# An antibody Fv against a chagasin domain-containing protein

A tryptophan, the only one in the target's sequence, sat on a strand within the binding site, near methionine side chains and a helix that ran into a glycine-rich loop. The target was the proteinase inhibitor I42 chagasin domain-containing protein from the Bacteroidota/Chlorobiota group, and the binder was an antibody Fv. All structures and binding effects described here were computed, and none was measured.

Target sequence: MENIFTISIDDIKSLMNSDKKEFVVYKNQYKKLKISSTLSPKTTGVMIWKKSQYELMLNCSRQGGCGAKSLNLNFSLGDNFYLFDIKDFNIGSYKILYSVKDDEMIVFDLLVK

Starting design: VH: EVQLQESGPSLVKPSQTLSLTCSVTGDSVTSEAWSWIRKFPGNKLEYMGYINYKGGTYYHPSLKSRISITRDTSKNQHYLQLSSVTTEDTATYYCANLWKGYWGEGTLVTVSA VL: DIVLTQSPATLSVTPGDSVSLSCRASQSVSANLHWYQQKSHESPRLLIKYALFRLSGIPSRFSGSGSGTDFTLSINSVETEDFGMYFCQQGFDNPYTFGGGTKLEIK

Predicted starting complex, target first:
Amino acid sequence: MENIFTISIDDIKSLMNSDKKEFVVYKNQYKKLKISSTLSPKTTGVMIWKKSQYELMLNCSRQGGCGAKSLNLNFSLGDNFYLFDIKDFNIGSYKILYSVKDDEMIVFDLLVK
Amino acid sequence: EVQLQESGPSLVKPSQTLSLTCSVTGDSVTSEAWSWIRKFPGNKLEYMGYINYKGGTYYHPSLKSRISITRDTSKNQHYLQLSSVTTEDTATYYCANLWKGYWGEGTLVTVSA
Amino acid sequence: DIVLTQSPATLSVTPGDSVSLSCRASQSVSANLHWYQQKSHESPRLLIKYALFRLSGIPSRFSGSGSGTDFTLSINSVETEDFGMYFCQQGFDNPYTFGGGTKLEIK
């Protein structure tokens, strides 16, 4: 239960003036990635995309179709958090989408090194 | 504001070719992919195919021998042709951009002797 | 073809009720699942794209959830303007397909 990298949705929301919301995690320093919020019972979901696939997805409209895929990662769900194994991430850049019921989606970047 | 409008005959005889026009305003026919979708009696929707920004096409396999989607960039229009129609092709035909959610008003085409 | 099965086929509710509409895919569509509303004599209206993304101008009472094969559209406190047909659509693999729809009607 050690070596957990925690991303707080509440902290991300406090950065409303930032054009870029990015976190950097080192695979050799952490075993788990935790995404948490005080908004717990209203969370509807989380999606994780490789950044290149996210950018492909944004351009699918003009191509008529594309093979863009979100990641299908295993996670544990707690009262107010999602918990992922960092071993399931390859080194690279990711987009994480966090959905809150009755509120707007929160989008941020994760760089895995 | 992007607007799509279908036009063409509302009645087509069996064995003839159904020909429909989609007029696009507020965007260029070459900037997006444009799809045809039809809705059968009983609320069943069928994706028919698209023409993309480069003029490439995709056709539903069940229609591939009978369907053609083309465009005229000078008129900012794209077209559906469906040959050898039967009464089972009776439906409301829509042009759309699925990824951005732009849909025309739809046009009912009845195939009847 | 990827089959999308929507349930229930009809959902009768009183305004103010909260409801959930189900869409199940015959194989994983990742997050490439979209929700449409279609009222009588109108064109389909895109509500939610990529399972979770509510489009601009769509009331916050609409929300989407799920990934892979099981997806839900939730409507918190149904309003009279919400009655009509709801369709899910997958854009993961050609041919793209639609669910059979759920009719939301007044009780």

Numbering is sequential along each chain. Binder residues carry the prefix VH or VL, and unprefixed residues belong to the target. Each mutant was built from the running best and compared with it.

## VH Tyr50→Glu + VL Tyr50→Gln

This pair was predicted to be severely damaging. In the starting design, VH Tyr50 in CDR-H2 lay against Gly64, and VL Tyr50 in CDR-L2 against Trp49 and Met57. The mutant could not be placed reliably on the target, so its contacts were unknown. Losing two aromatic surfaces was a plausible cause, and the starting design was retained.

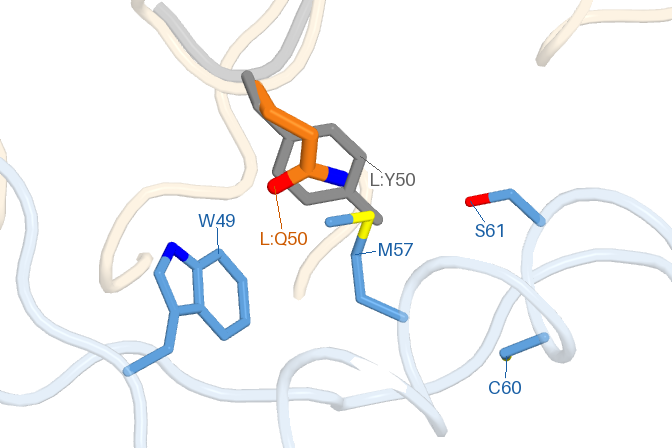
VL Tyr50→Gln is shown with the old side chain in gray, the new one in orange, and target Trp49, Met57, Cys60 and Ser61 in blue. Only one of the repeated predictions is pictured each time, with dashes for its possible hydrogen bonds; some don't hold up in repeat predictions, and the text doesn't count them.

## VH Tyr50→Gln + VL Ala51→Tyr

The modelled interaction got stronger, and this mutant became the running best. VH Gln50 kept the contact with Gly64 and added a hydrogen bond to its backbone, which a glycine leaves accessible. In CDR-L2, VL Tyr51 reached Met47, whereas the alanine had made no lasting contact. Either addition could have supplied the gain.

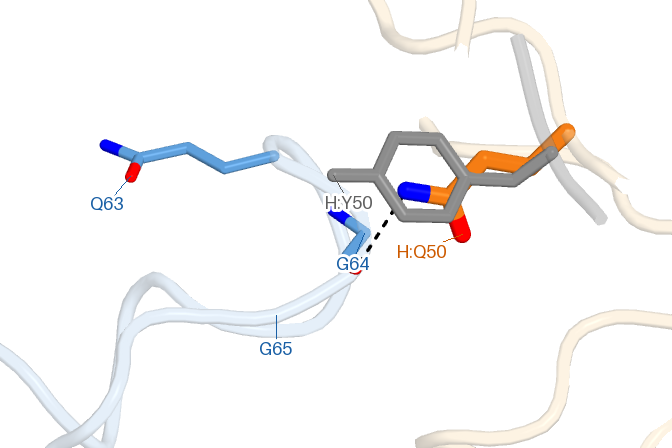
VH Tyr50→Gln is shown beside target Gln63, Gly64 and Gly65.

## VL Ser30→Asn + VL Asn32→Tyr

These CDR-L1 substitutions were predicted to be advantageous together and were carried forward. VL Asn30 kept the serine's contact with Lys69 and its hydrogen bond to the Ser70 backbone, adding packing and a second bond with Ser70. VL Asn32 had lacked a steady partner, but the tyrosine rested against Trp49, Cys60, Cys66 and Ala68 and hydrogen-bonded to the Ala68 backbone. A ring with a polar tip appeared well suited to this largely nonpolar patch.

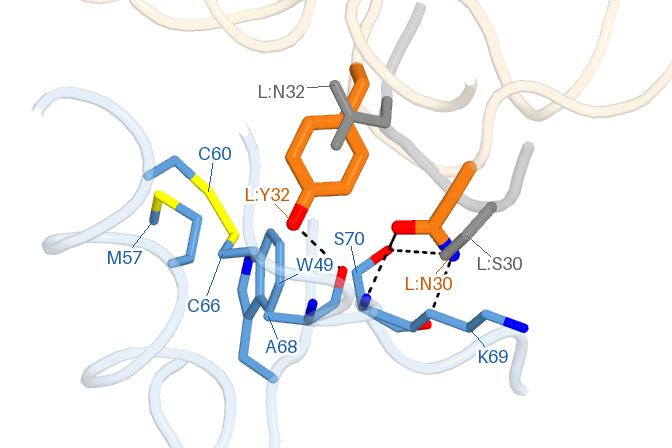
VL Ser30→Asn + VL Asn32→Tyr are shown with target Trp49, Cys60, Cys66, Ala68, Lys69 and Ser70.

## VL Tyr32→Trp + VL Phe53→Tyr

With this pair the modelled interaction got weaker, and neither substitution was kept. VL Trp32 preserved the bond to Ala68 but touched Met57 in place of Trp49. In CDR-L2, VL Phe53 had covered Leu97 and Met105, while the tyrosine met only Met105. The bulkier ring may have fitted the first patch less well, or the added hydroxyl may have been unwelcome on the second.

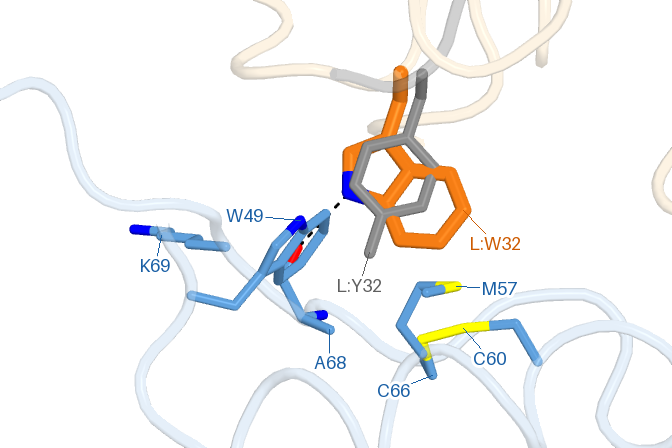
VL Tyr32→Trp is shown among target Trp49, Met57, Cys60, Cys66 and Ala68.

## VH Ala33→Thr + VH Asn97→Leu

The mutant was predicted to be highly damaging and was set aside. VH Ala33 in CDR-H1 had formed a main-chain hydrogen bond with the Ser61 backbone, but the threonine only grazed Ser61 and Arg62. In CDR-H3, VH Leu97 lost the asparagine's faint contact with Ser61. The bond from VH Glu32 to Ser61 also went, along with packing by VH Gln50 and VH Asn52, suggesting that branched side chains disturbed a close fit around the helix end.

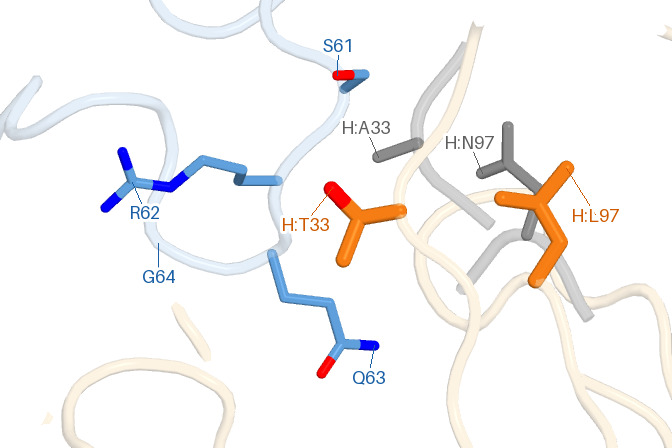
VH Ala33→Thr + VH Asn97→Leu are shown near target Ser61, Arg62, Gln63 and Gly64.

## VH Trp99→Ile + VL Tyr32→Leu

The modelled interaction became much weaker, leaving the running best unchanged. VH Trp99 in CDR-H3 had spanned Cys60, Ser61, Gly64 and Gly65, and VL Tyr32 had occupied the patch beside Trp49. No dependable binding geometry emerged for the mutant. The smaller aliphatic side chains presumably could not replace the broad rings.

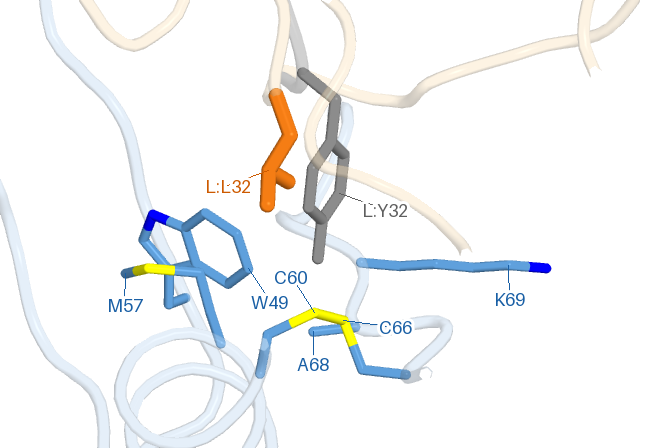
VL Tyr32→Leu is shown with target Trp49, Cys60, Cys66 and Ala68.

## VL Phe53→Trp + VL Leu55→Val

Predicted to be advantageous, this CDR-L2 pair entered the running best. VL Trp53 lay on Leu97 and Met105 as the phenylalanine had, and neither residue at VL position 55 engaged the target steadily. Elsewhere, VH Asn97 gained a hydrogen bond to the Ser61 backbone and VL Leu52 reached Val46, while VL Ala31 left Met47. The larger ring may have covered the hydrophobic surface better, although its effect was not isolated.

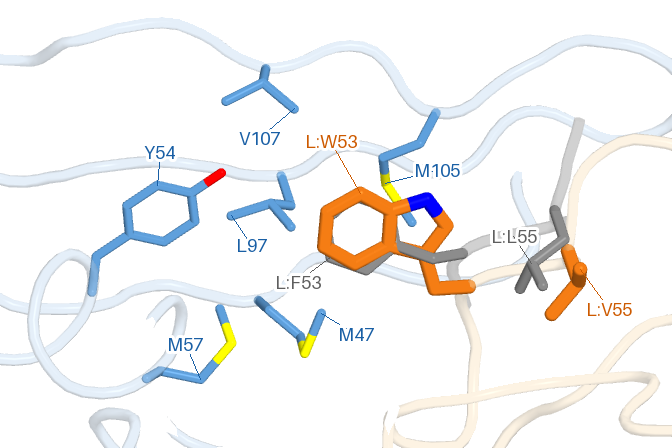
VL Phe53→Trp + VL Leu55→Val are shown with target Met47, Tyr54, Leu97 and Met105.

## VL Leu52→His + VL Trp53→Asp

These substitutions were predicted to be severely damaging and were dropped. VL Leu52 had contacted Gly45, Val46, Met47 and Met105, next to VL Trp53 on Leu97 and Met105. Neither replacement held a contact. The binder shifted, VL Tyr32 lost both cysteines, and VH Asn97 lost its bond to Ser61. Polar and charged groups are costly to bury against hydrophobic residues, which probably explained the retreat.

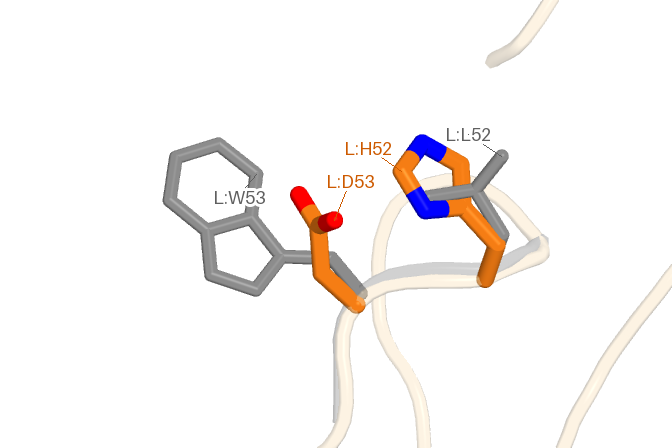
VL Leu52→His + VL Trp53→Asp are shown with the old binder laid onto the new pose and no target residue near enough to draw.

## VL Asn30→Asp + VL Tyr51→Ile

Here the modelled interaction weakened, so the running best stood. VL Asp30 kept the contact with Lys69 and both bonds to Ser70, and VL Ile51 still touched Met47. Nearby packing was rearranged: VL Tyr32 lost Trp49, VL Tyr50 lost Met47 and VL Leu52 lost Val46, while VL Ala31 and VL Trp53 gained partners. These mixed changes did not clearly explain the result.

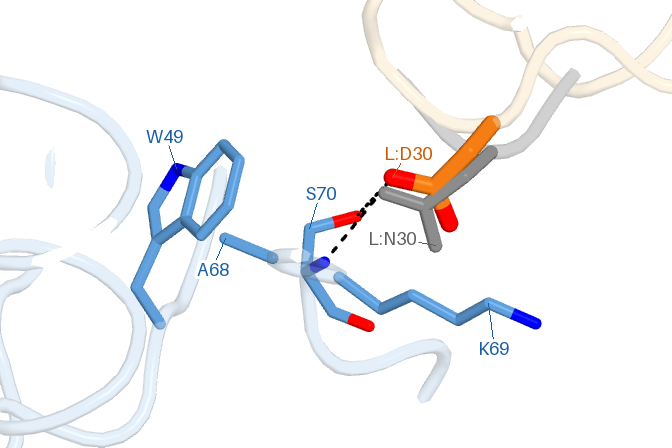
VL Asn30→Asp is shown beside target Trp49, Ala68, Lys69 and Ser70.

## VL Arg54→Ser + VL Phe92→Glu

This combination was predicted to be damaging and was not adopted. VL Arg54 in CDR-L2 had hydrogen-bonded to the Asp103 backbone, whereas the serine found no stable partner. In CDR-L3, VL Glu92 replaced the phenylalanine's packing against Lys69 with a salt bridge. VH Asn97 lost its bond to Ser61, and VL Leu52 lost Met105. The new charge pair apparently did not make up for the losses.

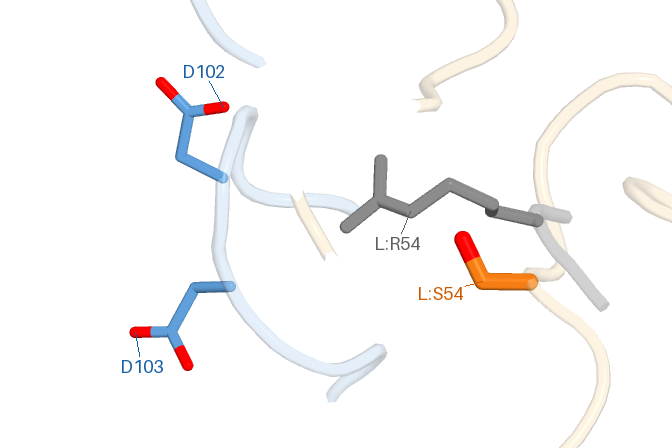
VL Arg54→Ser is shown next to target Asp102 and Asp103.

## VH Tyr53→Phe + VL Tyr50→Ala

A weaker modelled interaction ruled this mutant out. VH Phe53 in CDR-H2 reproduced the tyrosine's main-chain bond with Arg62 and its packing against Arg62 and Gln63. VL Ala50, however, only brushed Met47, where the tyrosine had engaged both Met47 and Met57. Other VH residues gained contacts with Arg62 and Gln63, but two bonds to the Ser61 backbone disappeared. The missing VL ring seemed the likelier cause.

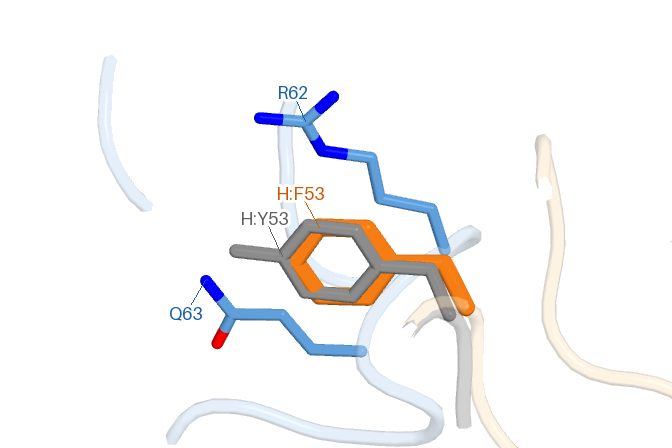
VH Tyr53→Phe is shown with target Arg62 and Gln63.

## VL Asn30→Lys + VL Leu52→Ile

The pair was predicted to be strongly damaging and was discarded. VL Lys30 gave up both bonds to Ser70 and the contact with Lys69, perhaps because it was too long or was repelled by that lysine. VL Ile52 kept the leucine's partners and added Ser99, including a hydrogen bond from its own backbone. Among other losses, VL Phe92 left Lys69 and VL Tyr32 left Cys60, consistent with a disturbance around CDR-L1.

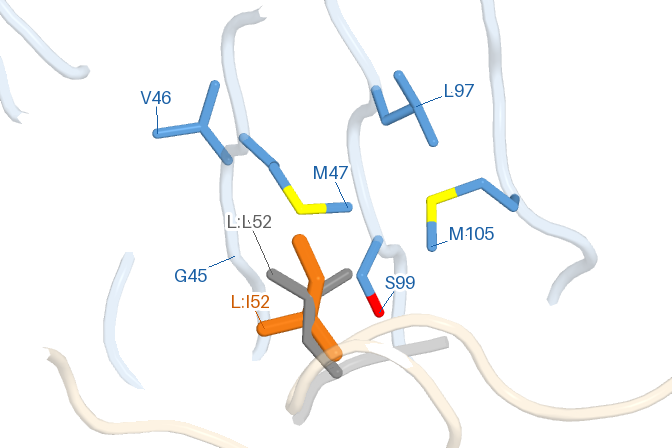
VL Leu52→Ile is shown among target Gly45, Val46, Met47, Ser99 and Met105.

## VH Trp99→Glu + VL Tyr50→Ser

The modelled interaction got far weaker, and the running best was retained. Of the tryptophan's partners from Cys60 to Gly65, VH Glu99 kept only Ser61. VL Ser50 lost Met57 and scarcely reached Met47. VH Ala33 and VH Asn97 also lost their bonds to Ser61, suggesting that one or both rings had helped hold neighbouring groups in place.

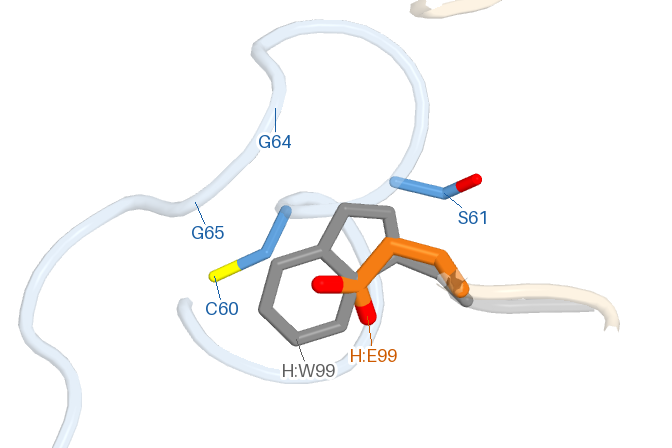
VH Trp99→Glu is shown beside target Cys60, Ser61, Gly64 and Gly65.

## VH Trp99→Leu + VL Asn30→His

This mutant was predicted to be very damaging and went no further. VH Leu99 still met Cys60 and Ser61 but not Gly64 or Gly65, and VL His30 touched Lys69 without bonding to Ser70. The bonds from VH Ala33 and VH Asn97 to Ser61 were again lost. A flat ring probably suited the glycine backbone better than leucine did, though the lost Ser70 bonds could also have mattered.

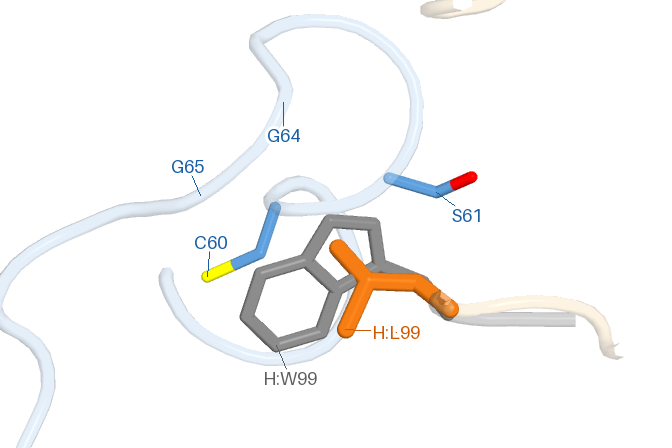
VH Trp99→Leu is shown with target Cys60, Ser61, Gly64 and Gly65.

## VH Ala33→Leu + VH Trp99→Thr

Together these made the modelled interaction much weaker, and neither was kept. VH Leu33 touched Arg62 and Gly64 but lacked the alanine's main-chain bond with Ser61. VH Thr99 reduced the tryptophan's broad contact to a marginal one with Ser61. Hydrogen bonds from VH Glu32 and VH Gln50 vanished too, as though the redistributed bulk had unseated the helix end.

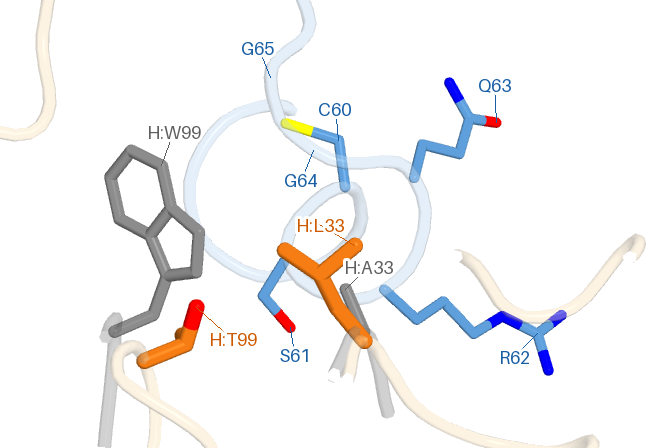
VH Ala33→Leu + VH Trp99→Thr are shown along the target stretch from Cys60 to Gly65.

## The final design

The overall best was the mutant that introduced VL Phe53→Trp + VL Leu55→Val. It also carried VH Tyr50→Gln + VL Ala51→Tyr and VL Ser30→Asn + VL Asn32→Tyr. Its modelled interaction was far stronger than that of the starting design, and its interface was predicted with confidence.

Final design: VH: EVQLQESGPSLVKPSQTLSLTCSVTGDSVTSEAWSWIRKFPGNKLEYMGQINYKGGTYYHPSLKSRISITRDTSKNQHYLQLSSVTTEDTATYYCANLWKGYWGEGTLVTVSA VL: DIVLTQSPATLSVTPGDSVSLSCRASQSVNAYLHWYQQKSHESPRLLIKYYLWRVSGIPSRFSGSGSGTDFTLSINSVETEDFGMYFCQQGFDNPYTFGGGTKLEIK

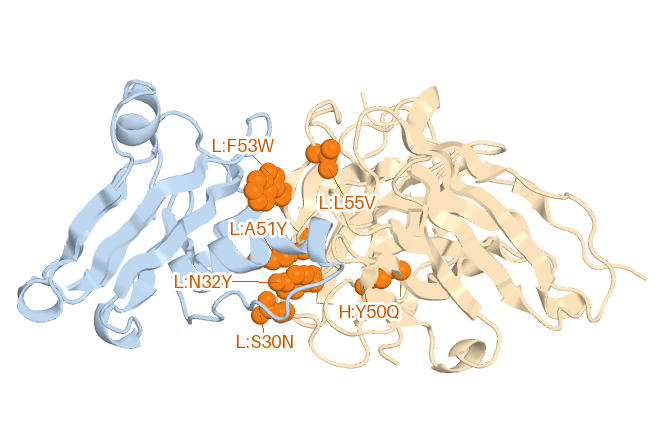
The whole final complex is shown with the target in pale blue, the binder in pale orange, and side chains that differ from the start as orange spheres.

## What this target wants from a binder

Because the substitutions came in pairs, preferences at single positions remained inferences. From Cys60 to Gly65, the predictions favored a broad ring and hydrogen bonds to the target backbone. VH Trp99 supplied the ring, while the small VH Ala33, the amides VH Gln50 and VH Asn97, and the main chain of VH Tyr53 supplied bonds.

Around Trp49 and the methionines, the predictions favored aromatic and hydrophobic side chains: tyrosines at VL positions 32, 50 and 51, VL Leu52 along the strand, and VL Trp53 over Leu97 and Met105. On the target's loops, they favored the neutral amide of VL Asn30 at Ser70, the ring of VL Phe92 against Lys69, and the long VL Arg54 reaching Asp103.

The changes to avoid were those found in mutants predicted to be damaging, above all replacing VH Trp99, enlarging VH Ala33, removing the rings of VL Tyr32 or VL Tyr50, putting polar residues at VL positions 52 and 53, and bringing charge or bulk to VL position 30.